# Side-chain swaps in a nanobody directed at a Hyphomicrobiales toxin

Target, a toxin from Hyphomicrobiales (possibly a single domain of it): MALRLTRQAEQDLDDIYVDSAGQFGLRQAAHYGDSLDACLNLLATHPFMARERTELTGSVRVHAHGSHLVVYEIERGDVVVLRVLHQRCDWEGMI

Starting nanobody, numbered sequentially along the chain: QVQLVETGGGLVQPGGSLKLSCAASGSISSMSLLGWYRQAPGKQRELVATMFRSGTTLSEDSVKGRFTISRDNAKNTVYLQMNSLKPEDTAVYYCNAKEGWGSRNNYWGQGTQVTVSS

All structures and outcomes described here were computed, and none has been checked by experiment.

## Step 1. Phe52Tyr

With Phe52Tyr in the binder's CDR2, binding was predicted to be far poorer than for the starting design, which remained the incumbent. Phenylalanine had rested against the target's helical residues Asp14, Tyr17 and Val18. Tyrosine kept only the last two, and the binder's Leu58 lost its hold on the target's Tyr17 and Ala21. Although binder Arg104 reached target Asn41, the added hydroxyl appeared to unsettle a closely fitted patch.

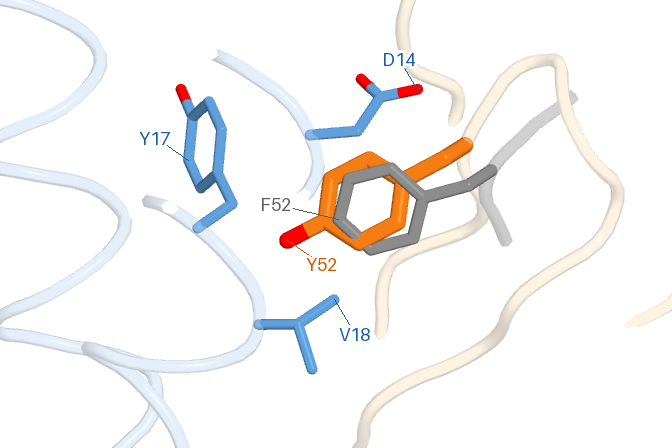
Phe52Tyr beside Asp14, Tyr17 and Val18, with the old side chain in gray, the new one in orange and target residues in blue. Dashes in these pictures mark polar contacts in a single prediction; the description keeps to bonds found in a majority of the models.

## Step 2. Arg53Tyr

For Arg53Tyr, also in CDR2, the computed verdict was an equivalent binder, and the incumbent stayed. Arginine had formed a salt bridge with the target's Glu10, whereas tyrosine found no lasting partner. A new bridge between binder Glu46 and target Arg27 may have compensated, or the original may have contributed little.

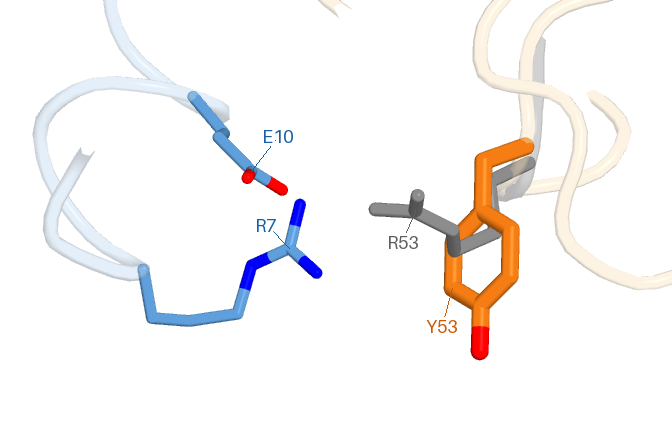
Arg53Tyr with the target's Arg7 and Glu10.

## Step 3. Thr56Asn

When it came to Thr56Asn in CDR2, predicted binding got worse, and the swap was dropped. Threonine had only grazed the target's Val18, and the more polar asparagine made no stable contact. The bridge from binder Glu46 to target Arg27 appeared here too. Such small contact changes did not readily explain the loss.

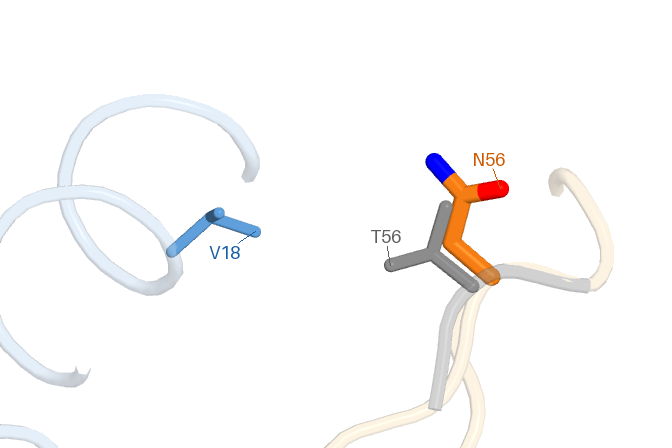
Thr56Asn near the target's Val18.

## Step 4. Ser103Asp

Set against the incumbent, the CDR3 variant Ser103Asp was indistinguishable in modelled binding and was not retained. Serine had no consistent target contact, while aspartate formed a hydrogen bond with the target's Asn41. The new bond may simply have repaid the cost of drawing two polar groups away from water.

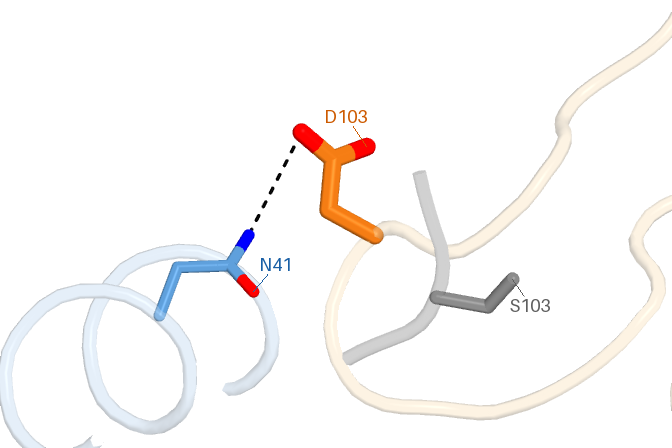
Ser103Asp and the target's Asn41.

## Step 5. Ser32Phe

Ser32Phe, in CDR1, was expected to weaken binding and was set aside. Serine had made no regular contact with the target; phenylalanine lay against its Asp14, and binder Trp101 additionally reached target Leu40. A greasy ring beside a carboxylate can displace water without replacing its hydrogen bonds, which may have outweighed the extra packing.

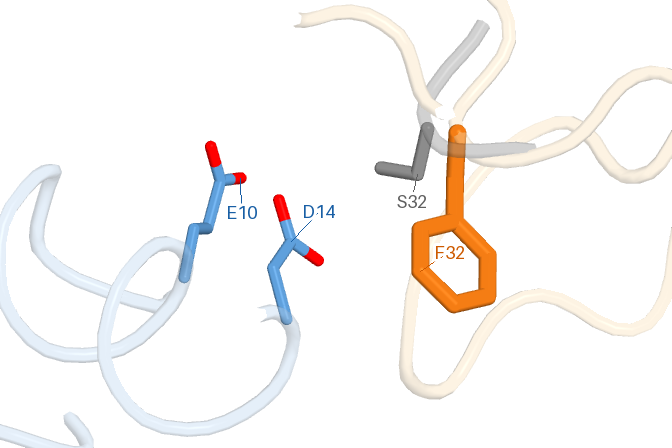
Ser32Phe alongside the target's Glu10 and Asp14.

## Step 6. Leu58Thr

If Leu58Thr was made in CDR2, binding was predicted to be poorer, so leucine stayed. It had spanned a hydrophobic patch formed by the target's Tyr17, Val18, Ala21 and Leu26. The shorter, polar threonine merely brushed Ala21 and Leu26. A new hydrogen bond from the backbone of binder Gly102 to target Asn41 apparently could not make up the difference.

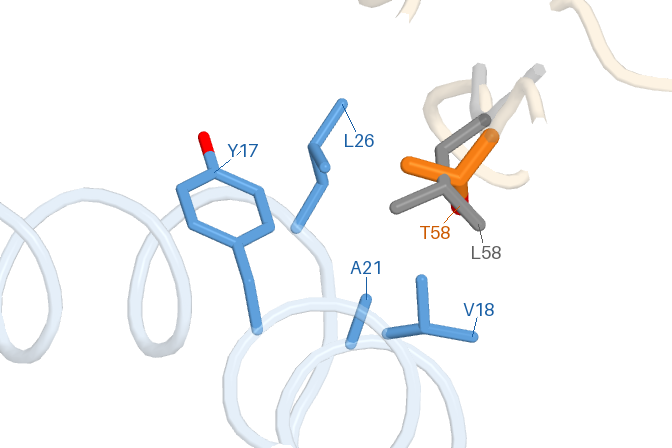
Leu58Thr facing the target's Tyr17, Val18, Ala21 and Leu26.

## Step 7. Leu58Val

The predicted verdict on Leu58Val was an impaired binder, leaving the incumbent unchanged. Valine held the target's Val18 and Leu26 but missed Tyr17 and Ala21, while binder Lys98 gained packing against target Asp37. Since valine is nonpolar, threonine's hydroxyl was unlikely to have been the whole problem in the previous step. Both short, beta-branched residues seemed to lack leucine's reach.

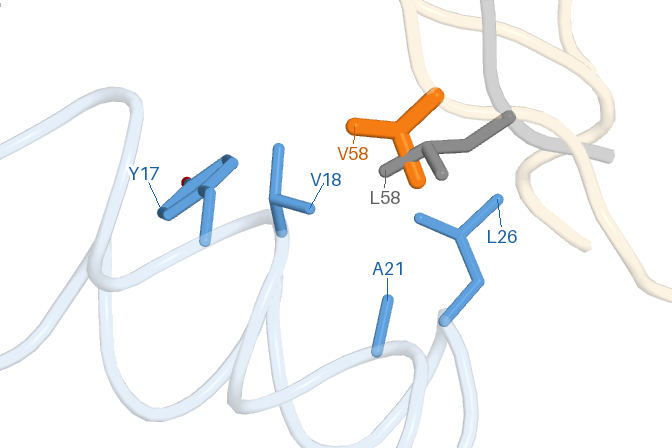
Leu58Val among the target's Tyr17, Val18, Ala21 and Leu26.

## Step 8. Phe52Leu

With Phe52Leu, predicted binding got better, and this variant became the incumbent. Leucine preserved all three of phenylalanine's target contacts, with Asp14, Tyr17 and Val18. In addition, the binder's Thr50, in the same CDR2, now settled against the target's Tyr17 and Leu26. A smaller, more flexible hydrophobic side chain probably let the surfaces sit closer together.

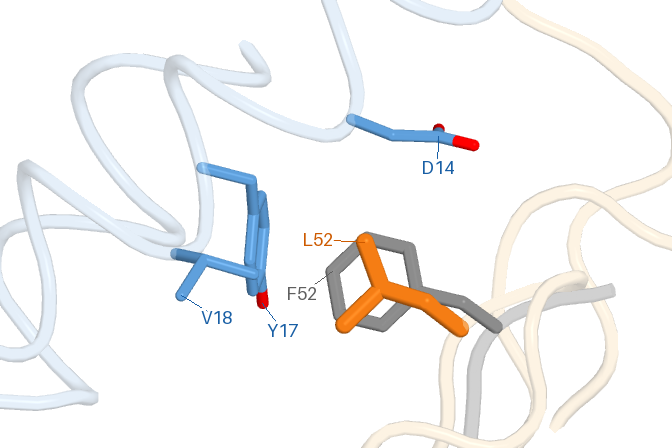
Phe52Leu against the target's Asp14, Tyr17 and Val18.

## Step 9. Gly102Leu

Compared with the new incumbent, Gly102Leu in CDR3 was inferior in computed binding and was discarded. Glycine's backbone had hydrogen-bonded to the target's Asp37. Leucine gave up that bond and instead met Leu3, on a target strand, and the helical Leu40. Binder Lys98 gained a salt bridge with target Asp34, but binder Leu52 lost target Val18. The loop may have needed glycine's small size or backbone freedom to sit properly.

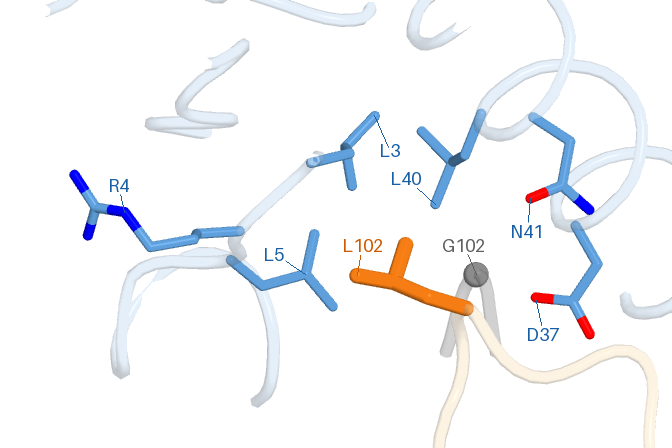
Gly102Leu with the target's Leu3, Arg4, Leu5, Asp37, Leu40 and Asn41.

## Step 10. Leu33Arg

Leu33Arg, in CDR1, was expected to improve binding, and it joined Phe52Leu in the incumbent. Leucine had contacted only the target's Tyr17. Arginine kept that contact and added a salt bridge to Asp37, while binder Lys98 switched its own bridge from Asp37 to the target's Asp34. Both acids thus had positive partners, a plausible source of the gain.

Elsewhere, binder Arg104 came to rest on target Asn41, while the binder's Thr50 and Leu52 lost the target's Leu26 and Val18, respectively.

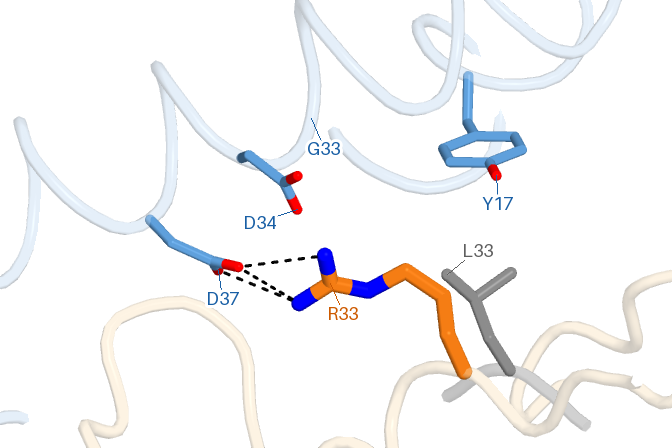
Leu33Arg with the target's Tyr17, Gly33, Asp34 and Asp37.

## Step 11. Gly100Ala

If Gly100Ala was introduced into CDR3, binding was predicted to be comparable, and the incumbent stood. Both residues only skimmed the target's Asp37. Binder Arg33 added a salt bridge with target Asp34, and binder Trp101 leaned on Asp37, without evident benefit. The loop seemed to have room for a methyl group here.

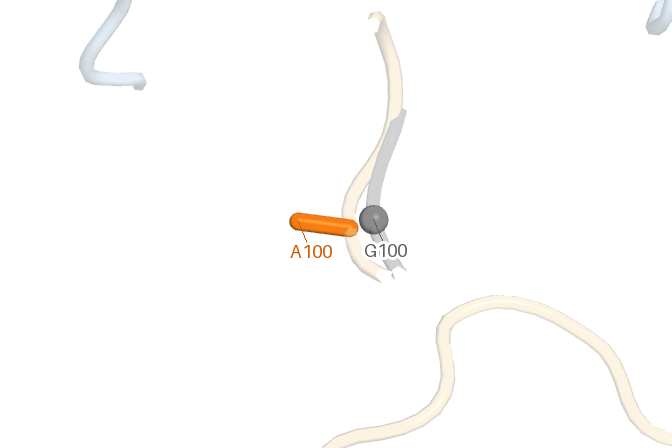
Gly100Ala, with no target residue near enough to be drawn.

## Step 12. Arg53Leu

Arg53Leu was judged an equivalent binder in the models and was not carried forward. The salt bridge to the target's Glu10 gave way to faint contact with Glu10 and Asp14. Binder Ser54 gained backbone and side-chain hydrogen bonds to Asp14, and binder Trp101 met target Asp37. Two different swaps had now removed the Glu10 bridge without a net penalty, suggesting that it was replaceable.

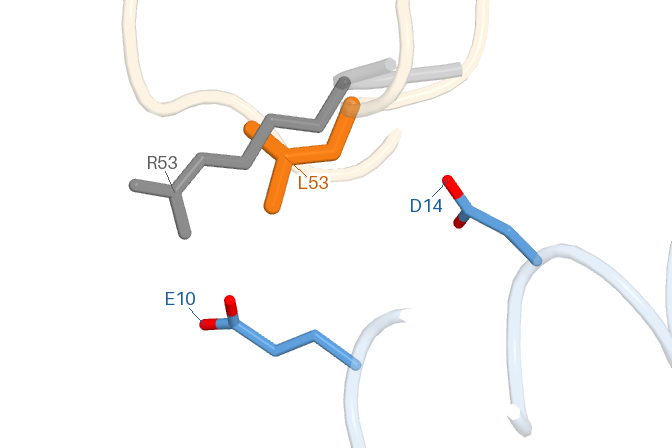
Arg53Leu near the target's Glu10 and Asp14.

## Step 13. Arg104Pro

As for Arg104Pro in CDR3, predicted binding stayed where it was, as did the incumbent. Arginine had lain against the target's Asn41, which proline scarcely reached. Neither the lost charge nor the stiffer backbone appeared to matter much.

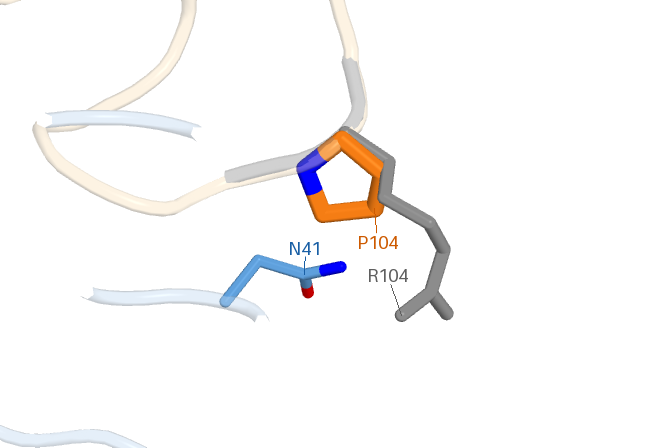
Arg104Pro beside the target's Asn41.

## Step 14. Leu52Lys

Against the incumbent, Leu52Lys proved inferior in modelled binding, and leucine was kept. Lysine likewise lay along the target's Asp14 and Tyr17, but formed no salt bridge with the acid. Binder Thr50 lost target Tyr17, and binder Lys98 lost its bridge to target Asp34, although binder Trp101 picked up the target's Leu5 and Asp37. Together with the tyrosine result, this suggested that position 52 preferred a compact side chain without a polar tip.

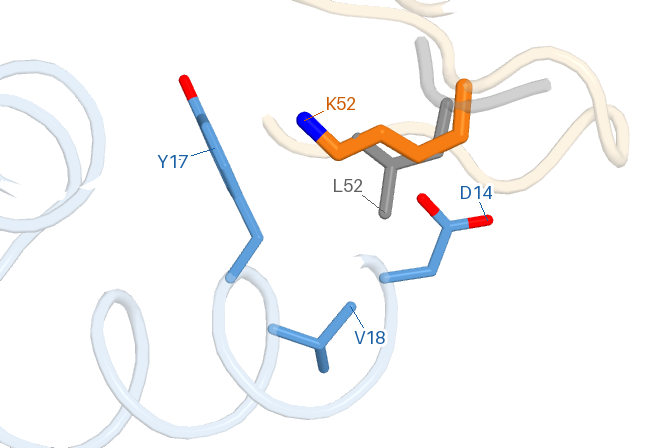
Leu52Lys with the target's Asp14, Tyr17 and Val18.

## Step 15. Ser54Thr

Ser54Thr, in CDR2, was expected to leave binding as it was and was not adopted. Serine and threonine each made only glancing contact with the target's Asp14, so the extra methyl group presumably had little to engage.

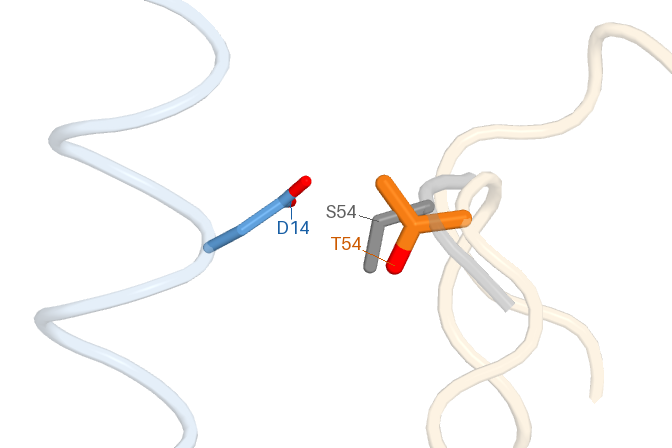
Ser54Thr near the target's Asp14.

## Step 16. Arg104Asp

With Arg104Asp, binding was predicted to be comparable, and the incumbent remained. Arginine's packing against the target's Asn41 was exchanged for a hydrogen bond to the same residue. Tolerance of both charge reversal and proline implied that this CDR3 position was peripheral.

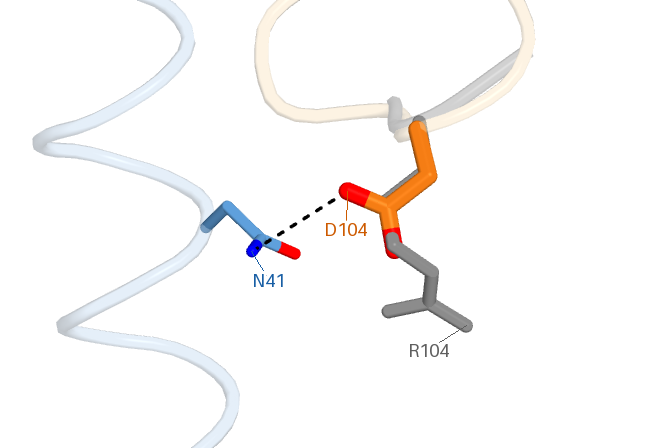
Arg104Asp and the target's Asn41.

## The resulting design

The best design carried Phe52Leu and Leu33Arg. It was predicted to bind far better than the starting nanobody, and its interface was modelled with confidence.

Final sequence: QVQLVETGGGLVQPGGSLKLSCAASGSISSMSRLGWYRQAPGKQRELVATMLRSGTTLSEDSVKGRFTISRDNAKNTVYLQMNSLKPEDTAVYYCNAKEGWGSRNNYWGQGTQVTVSS

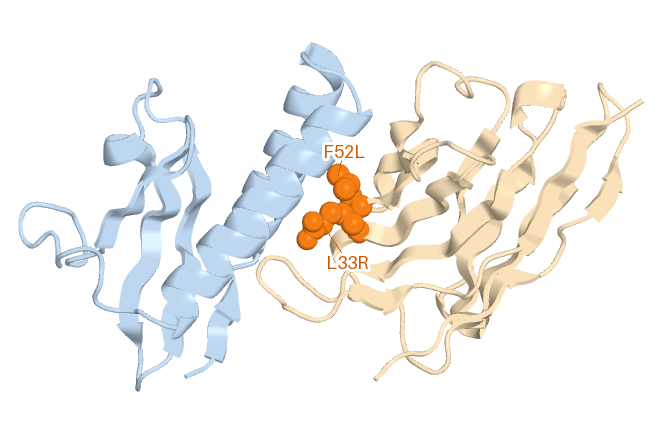
The final complex, with the target in pale blue, the binder in pale orange and the side chains that differ from the start as orange spheres.

## What the target wanted from a binder

The predictions favored close packing around the target's Tyr17, which the binder's Arg33, Thr50, Leu52, Leu58 and Trp101 all touched. Position 52 did best with a compact hydrophobic residue, and position 58 with leucine's reach toward the target's Ala21 and Leu26. The binder's framework Leu47 also covered Leu26, and its Trp101 extended to the target's Leu13 and Gly33, though neither these two binder residues nor Thr50 was varied.

Beside this core, the models favored positive partners for the target's acids: binder Arg33 for Asp37 and, although it was never swapped, Lys98 for Asp34. Glycine was preferred at binder position 102, where the backbone bonded to Asp37. Binder positions 53, 54, 100, 103 and 104 tolerated the swaps tried but gained nothing.

The predictions argued against tyrosine or lysine at binder position 52, short branched residues at 58, bulky hydrophobic residues at 32 or 102, and asparagine at 56.